Mutating a nanobody against a CARD domain-containing protein

The target is a CARD domain-containing protein from unclassified Candidatus Bathyarchaeota.

Target sequence: MARGERRRLLEGIVVLIRDTTWKCGRVERTVLEFLRNDIKGRGRARIKDMLERLEADGHKRSEFLDAIKRLEKRRIVKIMMPDSA

Starting nanobody, numbered sequentially like the target: DVQLVESGGGLVQPGGSLRLSCAYSGSNININDVDWYRQAPGKERELVAGIKRNVFSDADSTNYADSVKGRFTISRDSAKNTVYLQMNSLKPEDTAVYYCNARNRLSLSPYNYWGQGTQVTVSS

The predicted pose of the binder on its target:
Amino acid sequence: MARGERRRLLEGIVVLIRDTTWKCGRVERTVLEFLRNDIKGRGRARIKDMLERLEADGHKRSEFLDAIKRLEKRRIVKIMMPDSA
Amino acid sequence: DVQLVESGGGLVQPGGSLRLSCAYSGSNININDVDWYRQAPGKERELVAGIKRNVFSDADSTNYADSVKGRFTISRDSAKNTVYLQMNSLKPEDTAVYYCNARNRLSLSPYNYWGQGTQVTVSS
Repeated sequence: MARGERRRLLEGIVVLIRDTTWKCGRVERTVLEFLRNDIKGRGRARIKDMLERLEADGHKRSEFLDAIKRLEKRRIVKIMMPDSA
Repeated sequence: DVQLVESGGGLVQPGGSLRLSCAYSGSNININDVDWYRQAPGKERELVAGIKRNVFSDADSTNYADSVKGRFTISRDSAKNTVYLQMNSLKPEDTAVYYCNARNRLSLSPYNYWGQGTQVTVSS
């Protein structure tokens, strides 16, 4: 994932489309747990809020963002950007 | 709804040992961070030890109050949904009600869960 794409992605909101953990790795399951634990039941979370809660920076941030993109490719989640909403 | 049950408290002589357990259960909840607190009569509740799950590796990280370092050990058995506090070389000043506090770090909602507490009494 390009560095500029990662920076823009930090402003995105992840929305759960399909609640499944089938063939999901540890970091992908972490994303899904954040979405399942949304107390308002909307199945969504800001990427920067999740990263802050995990204290994830550097390589860990990249791993987390890559996991989100893998979930999006599988149509398990979608990513909403503030400017496109 | 998370339920936390502390156990393992009791009366022990100075220099003795106890192992406290914090068992947690609940639907739709993943417990990642557990802290032990204690409160002696007339004093504020204070942090004793904490264990935090690292979601990018298999390792937990631990932290301890200075007053218990080297004497107390916190650990987790994920298969049993239980966190332990091994307390060695107990002193009268360790006398308190011990509470576990659980947080779901994989939730952006601001909440904590507390157990009912277990009494530890260290008396000569």

All structures and effects described here are computed predictions, unverified by measurement.

We begin by mutating the binder's valine 55 to glutamate and phenylalanine 56 to tryptophan. With both applied, binding is predicted to be much reduced. In the starting design, Val55 rests against the target's Thr30 and Leu54, while Phe56 lies among target residues Val27, Ala56, Lys60, Glu63 and Phe64. The variant has no reliable pose. A charge and a larger ring in CDR2 could each disturb this partly nonpolar patch, and we keep the starting design.

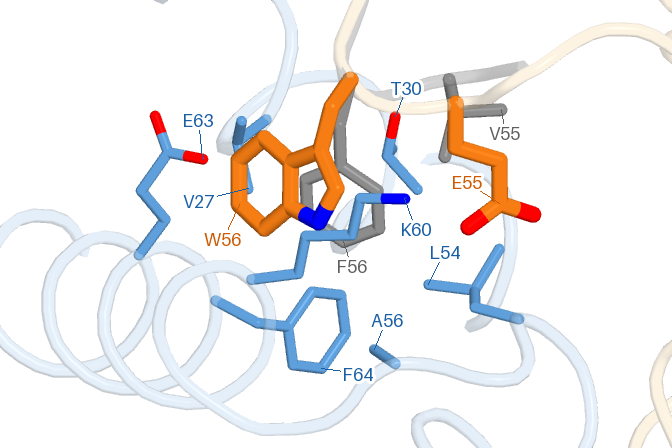
Valine 55 to glutamate and phenylalanine 56 to tryptophan are overlaid on the earlier pose, with old side chains gray, new ones orange, and target residues, including Thr30, Leu54 and Phe64, blue. Here and below, any dashes link polar atoms that lie close in one sampled model; only those that persist from model to model count as bonds in the text.

The variant taking asparagine 32 to isoleucine and arginine 105 to isoleucine is predicted to bind more strongly. Position 32, in CDR1, makes no lasting contact either way. In CDR3, Arg105 lies against the target's Arg53 and hydrogen-bonds to its backbone, whereas Ile105 bonds to that arginine through its own backbone. The binder's Leu108 and Arg103 now also meet Arg53, the latter bringing like charges together, and its Asp58 loses a salt bridge to target Arg26. Better packing may outweigh those costs. Both mutations carry forward.

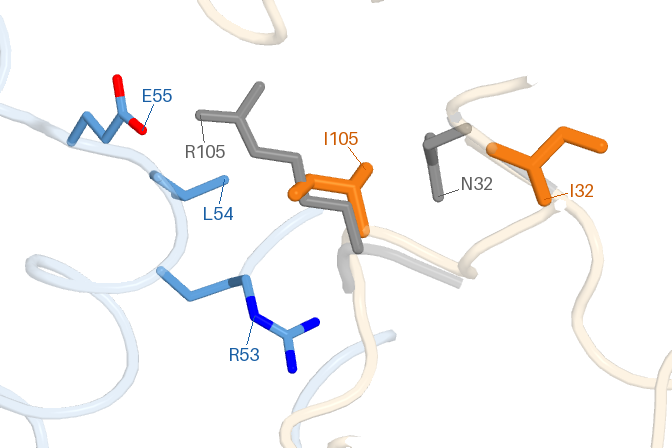
Arginine 105 to isoleucine and asparagine 32 to isoleucine are shown with target Arg53, Leu54 and Glu55.

With asparagine 104 to serine and serine 109 to glycine, predicted binding comes out far weaker than for the best design so far. Both original CDR3 residues hydrogen-bond to the target's Arg53 through their backbones, and the variant cannot be placed with confidence. Since those backbone groups remain, the side chains may matter for holding the loop in shape.

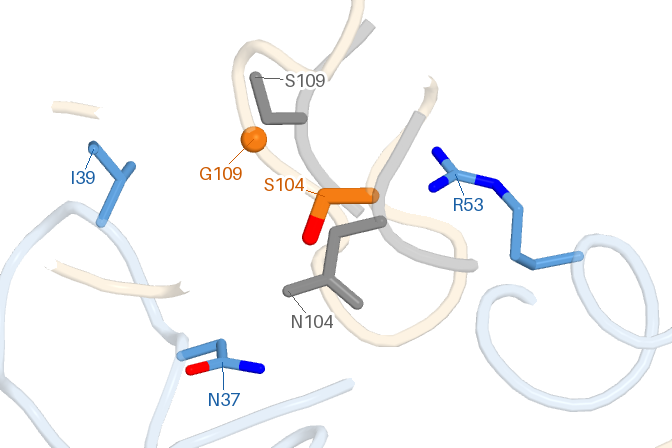
Asparagine 104 to serine and serine 109 to glycine are shown with target Asn37, Ile39 and Arg53.

The expected effect of arginine 103 to aspartate with leucine 106 to tyrosine is a large reduction in binding. The binder's Arg103 sits beside target Arg53, where an acid would seem welcome. Its Leu106 touches the target's Glu33 and Phe34 and makes a backbone hydrogen bond to Asn37. No dependable pose emerges, perhaps because tyrosine is too bulky against this helix, though aspartate may share the blame.

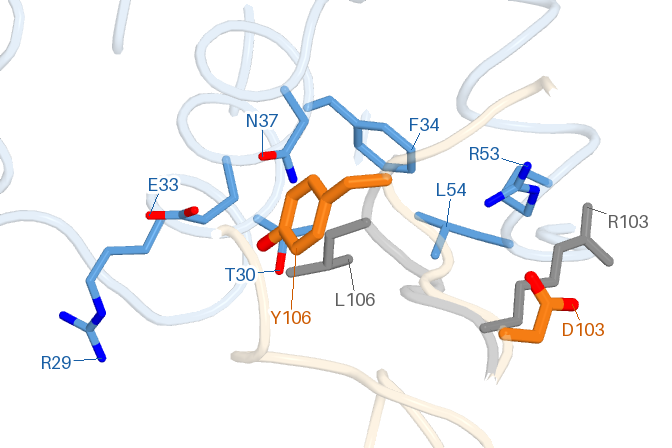
Leucine 106 to tyrosine and arginine 103 to aspartate are overlaid on the earlier pose with target Glu33, Phe34 and Arg53.

With asparagine 28 to glycine, leucine 106 to alanine and tyrosine 111 to glutamate applied, computed binding is enhanced. Position 28 still only grazes the target's Glu33 and Asn37, and position 111 has no stable contact before or after. Ala106 keeps leucine's contacts with target Glu33, Phe34 and Asn37. Elsewhere, the binder's Ile31 gains packing against target Thr30, its Phe56 against target Glu63, and its Asp58 recovers the bridge to target Arg26. The smaller residue at 106 may let the loops settle better. We keep all three.

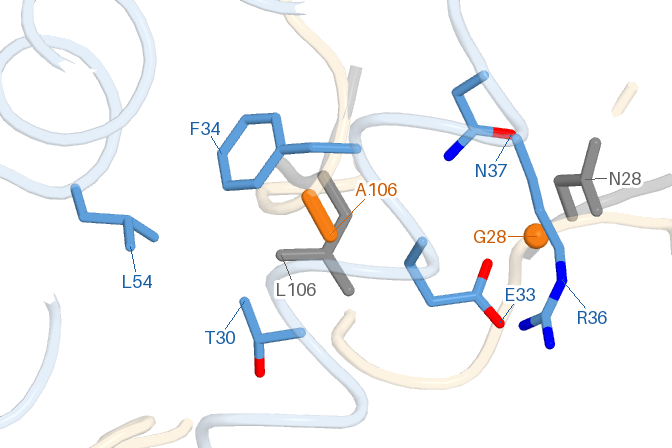
Leucine 106 to alanine and asparagine 28 to glycine are shown with target Glu33, Phe34 and Asn37.

The variant combining valine 55 to leucine, alanine 106 to valine and serine 107 to threonine is expected to bind much less strongly. Beforehand, Val55 touches the target's Val27 and Thr30, Ala106 its Glu33 and Phe34, and Ser107 its Asn37. Each mutation adds bulk along that helix, so crowding is plausible, but we have no trustworthy pose to show where.

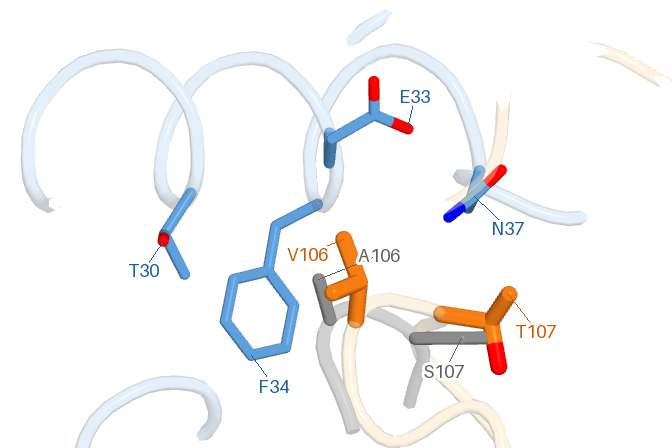
Alanine 106 to valine and serine 107 to threonine are overlaid on the earlier pose with target Glu33, Phe34 and Asn37.

With asparagine 54 to tryptophan and leucine 108 to methionine, modelled binding comes out far weaker. The binder's Asn54 only brushes target Arg26, while its Leu108 nestles against target Phe34, Asp49 and Arg53. The variant's placement is uncertain. Flexible methionine may fill that site less well than branched leucine, or tryptophan may not fit in CDR2.

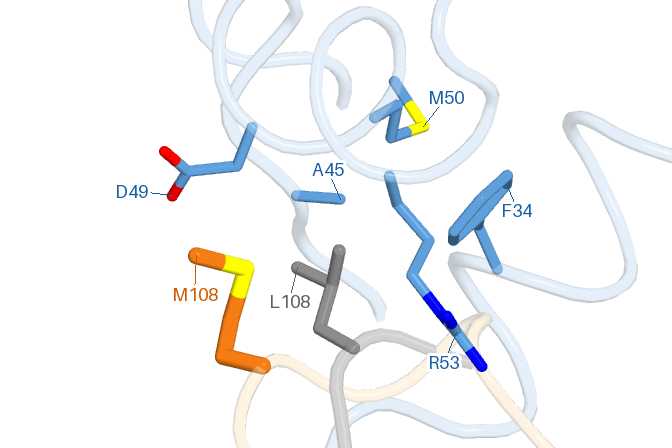
Leucine 108 to methionine is overlaid on the earlier pose with target Phe34, Asp49 and Arg53.

The predicted effect of isoleucine 31 to tyrosine with alanine 106 to glycine, judged against the best design so far, is an improvement. Tyr31 keeps isoleucine's contact with target Thr30 and also reaches Glu33. Gly106 gives up packing against the target's Glu33 and Phe34, but forms a hydrogen bond between its backbone and that of Phe34, and retains the one to Asn37. The broader ring, the new bond or both may help, and both mutations stay.

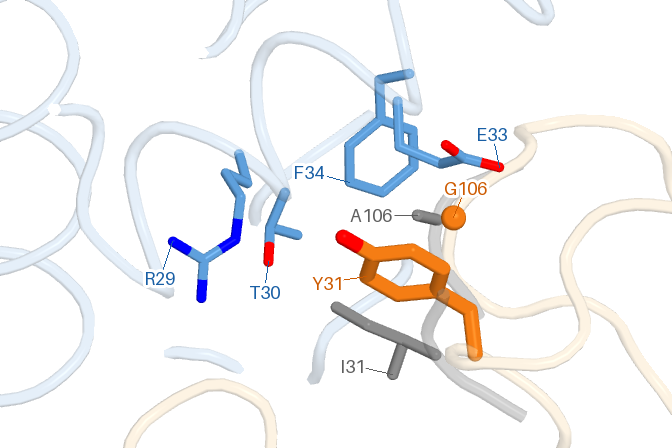
Alanine 106 to glycine and isoleucine 31 to tyrosine are shown with target Thr30, Glu33 and Phe34.

With tyrosine 31 to tryptophan and leucine 108 to valine applied, modelled binding is reduced sharply. Tyr31 covers the target's Thr30 and Glu33, and Leu108 its Phe34, Asp49 and Arg53. Lacking a credible new pose, we can only infer that valine is too short for its site or tryptophan too broad for the other.

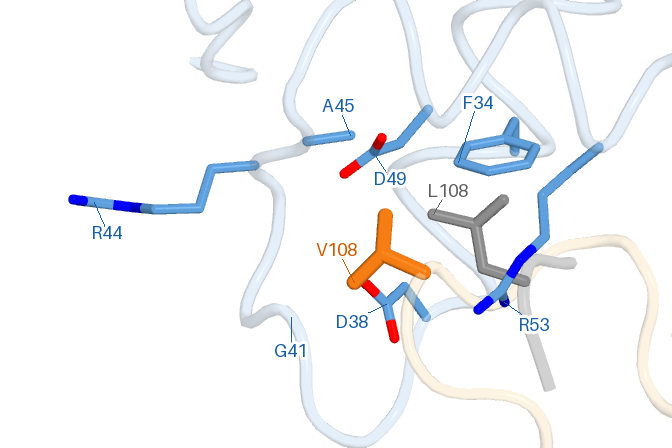
Leucine 108 to valine is shown with target Phe34, Asp49 and Arg53.

The variant with asparagine 54 to tryptophan and leucine 108 to methionine, now built on the design carrying Tyr31 and Gly106, is predicted to bind far less strongly. Here the binder's Asn54 lightly touches target Lys60, and its Leu108 has the same partners as before. Again no convincing pose is found, so the intervening changes do not rescue this pair.

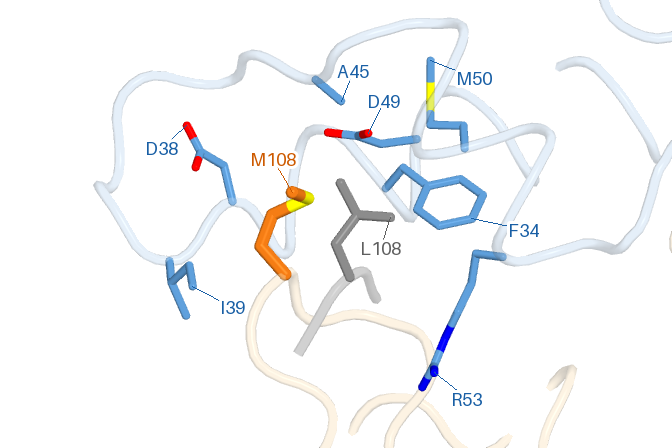
Leucine 108 to methionine is overlaid on the earlier pose with target Phe34, Asp49, Met50 and Arg53.

With isoleucine 29 to phenylalanine and glycine 106 to alanine, computed binding comes out stronger than for the best design so far. Position 29 has no persistent target contact in either form. Ala106 trades the backbone bond with target Phe34 for renewed packing against Glu33 and Phe34, keeping its bond to Asn37. This suggests that the earlier gain owes more to Tyr31 than to glycine, although Phe29 could be helping indirectly by shaping CDR1. Both mutations carry forward.

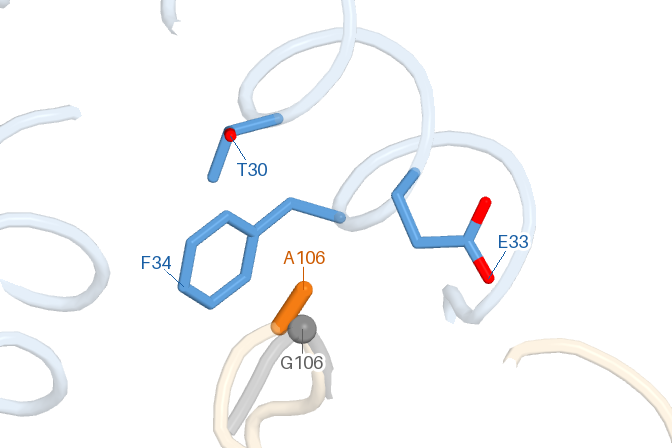
Glycine 106 to alanine is shown with target Thr30, Glu33 and Phe34.

The modelled effect of tyrosine 31 to lysine with arginine 103 to histidine is a large loss of binding. On charge alone we might expect otherwise, since lysine could pair with the target's Glu33 and histidine would ease repulsion from its Arg53. Yet the variant finds no clear pose. Losing the tyrosine ring over target Thr30 and Glu33 may cost more than those changes repay.

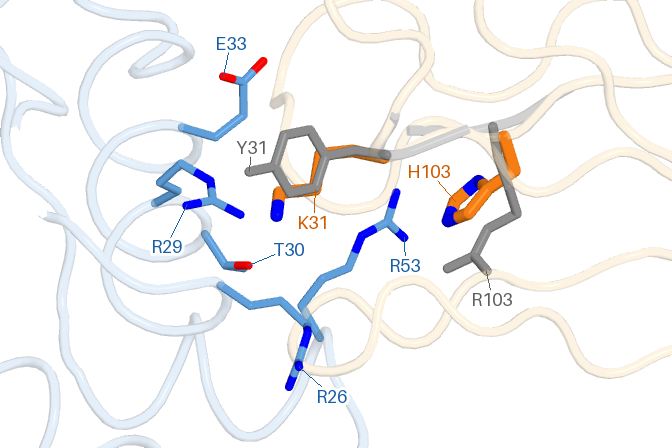
Tyrosine 31 to lysine and arginine 103 to histidine are overlaid on the earlier pose with target Thr30, Glu33 and Arg53.

With tyrosine 31 to leucine, aspartate 58 to serine and isoleucine 105 to leucine applied, binding is predicted to be reduced. Leu31 still meets the target's Glu33 but loses Thr30. Uncharged Ser58 only skims target Arg26, so the salt bridge is gone. Position 105 remains in faint contact with target Phe34, Arg53 and Leu54, which makes the first two mutations the likelier causes.

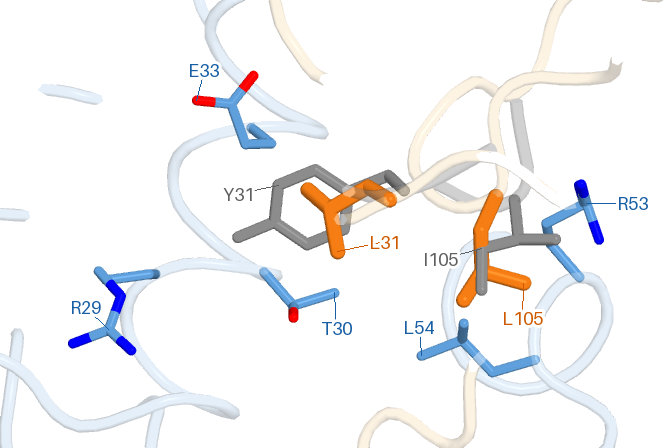
Tyrosine 31 to leucine and isoleucine 105 to leucine are shown with target Thr30, Glu33, Arg53 and Leu54.

The variant with serine 57 to threonine, asparagine 104 to tyrosine and serine 107 to aspartate is expected to bind much more weakly. All three original residues make backbone hydrogen bonds, Ser57 to the target's Arg26 and the others to its Arg53. Ser107 also leans on target Asn37. Larger side chains may pull these backbones out of line, but the new pose is too uncertain to tell.

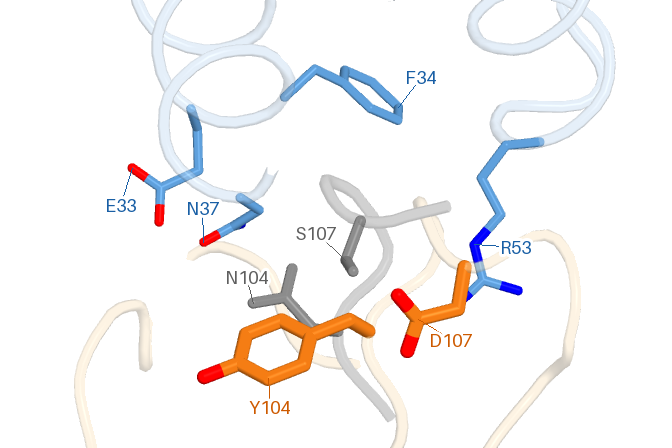
Asparagine 104 to tyrosine and serine 107 to aspartate are overlaid on the earlier pose with target Asn37 and Arg53.

With tyrosine 31 to lysine and asparagine 104 to phenylalanine, predicted binding comes out far weaker. This removes the ring lying on the target's Thr30 and Glu33 and adds one where the binder's backbone bonds to target Arg53. No reliable pose results. Changes at each position have accompanied losses before, so either could be responsible.

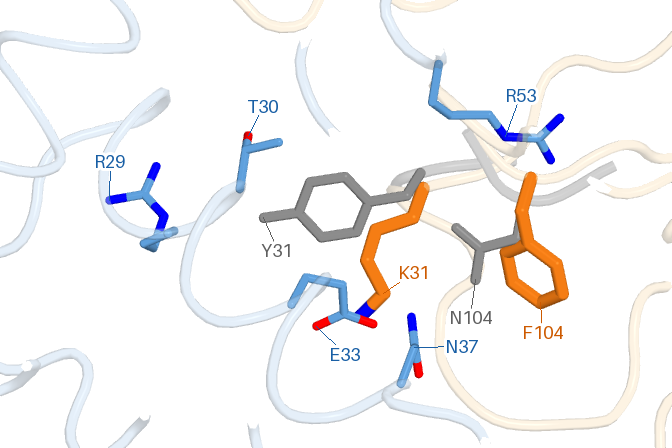
Tyrosine 31 to lysine and asparagine 104 to phenylalanine are overlaid on the earlier pose with target Thr30, Glu33 and Arg53.

The expected effect of valine 55 to leucine with serine 107 to arginine is a steep reduction in binding. Leu55 keeps valine's contact with target Thr30 but loses Leu54. Arg107 preserves serine's contacts with the target's Asn37 and Arg53 and even adds a hydrogen bond to Asn37, but the binder's Ala106 loses its backbone bond to that same residue. The larger side chains seem to disturb a close fit that the added bond cannot replace.

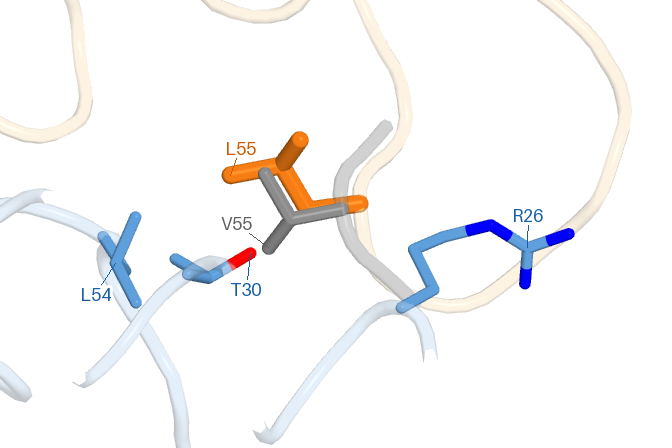
Valine 55 to leucine is shown with target Arg26, Thr30 and Leu54.

With phenylalanine 56 to asparagine and serine 109 to glycine applied, computed binding is greatly diminished. Phe56 sits among the target's Val27, Ala56, Lys60 and Phe64, with a backbone bond to Arg26, while the binder's Ser109 now scarcely reaches target Arg53. The variant cannot be placed reliably. A small polar amide is probably a poor substitute for the ring, and glycine may also loosen CDR3.

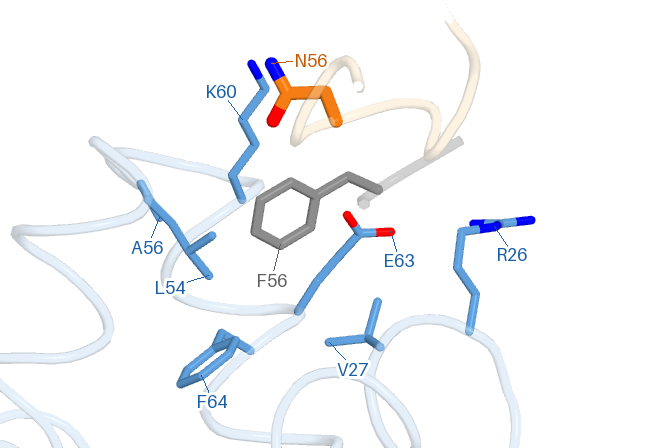
Phenylalanine 56 to asparagine is overlaid on the earlier pose with target Val27, Ala56, Lys60 and Phe64.

The variant taking phenylalanine 56 to alanine and serine 107 to glycine is predicted to bind far less strongly. Alanine leaves just a methyl group for the target patch around Val27 and Phe64, and glycine removes the side chain beside target Asn37. There is no firm pose, and lost packing at either site is a reasonable explanation.

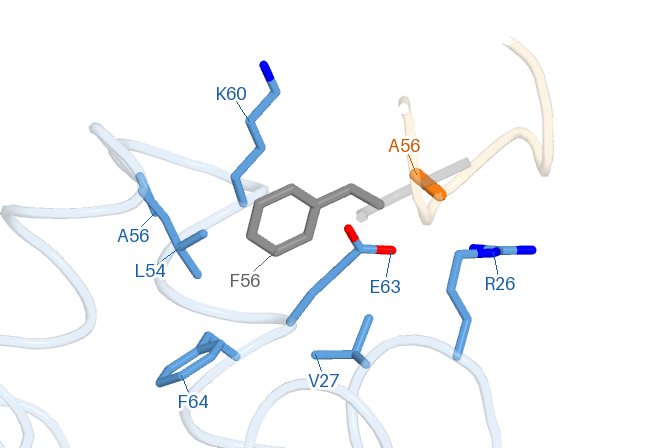
Phenylalanine 56 to alanine is overlaid on the earlier pose with target Val27, Ala56, Lys60 and Phe64.

The best design overall is therefore the variant that introduces Phe29 and restores Ala106. It differs from the start by Gly28, Phe29, Tyr31, Ile32, Ile105, Ala106 and Glu111, and is predicted to bind far better, with a confidently modelled interface.

Final sequence: DVQLVESGGGLVQPGGSLRLSCAYSGSGFNYIDVDWYRQAPGKERELVAGIKRNVFSDADSTNYADSVKGRFTISRDSAKNTVYLQMNSLKPEDTAVYYCNARNIASLSPENYWGQGTQVTVSS

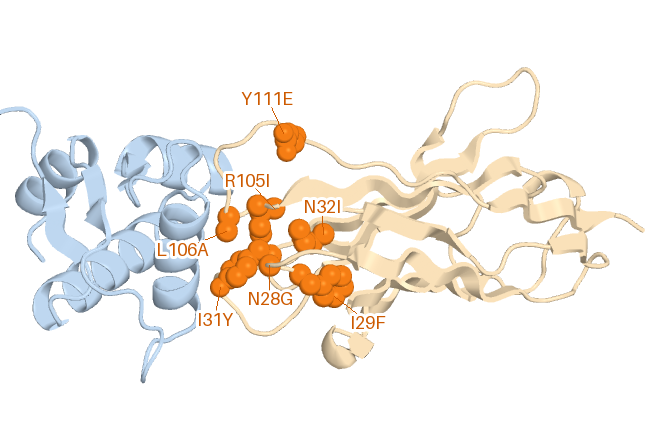
The final complex shows the target in pale blue and the binder in pale orange, with side chains that differ from the start as orange spheres.

So what does this target want from a binder? Because the mutations come in groups, each preference is an inference. In CDR2, the predictions favor a compact valine at 55 against the target's Thr30 and Leu54, phenylalanine at 56 in the patch around its Val27 and Phe64, and an acid at 58 to pair with its Arg26, which the backbones of binder residues 56 and 57 also hold. In CDR1, they favor tyrosine at 31, spanning target Thr30 and Glu33.

In CDR3, they favor a small residue at 106, alanine or perhaps glycine, and leucine at 108 against target Phe34, Asp49 and Arg53. The binder's Asn104 and Ser107 appear worth keeping, probably to support the loop's backbone bonds to target Asn37 and Arg53. The predictions argue against added bulk at binder positions 55, 104, 106 and 107, against replacing Phe56 or Leu108, and against counting on better charge matching to make up for disturbed packing.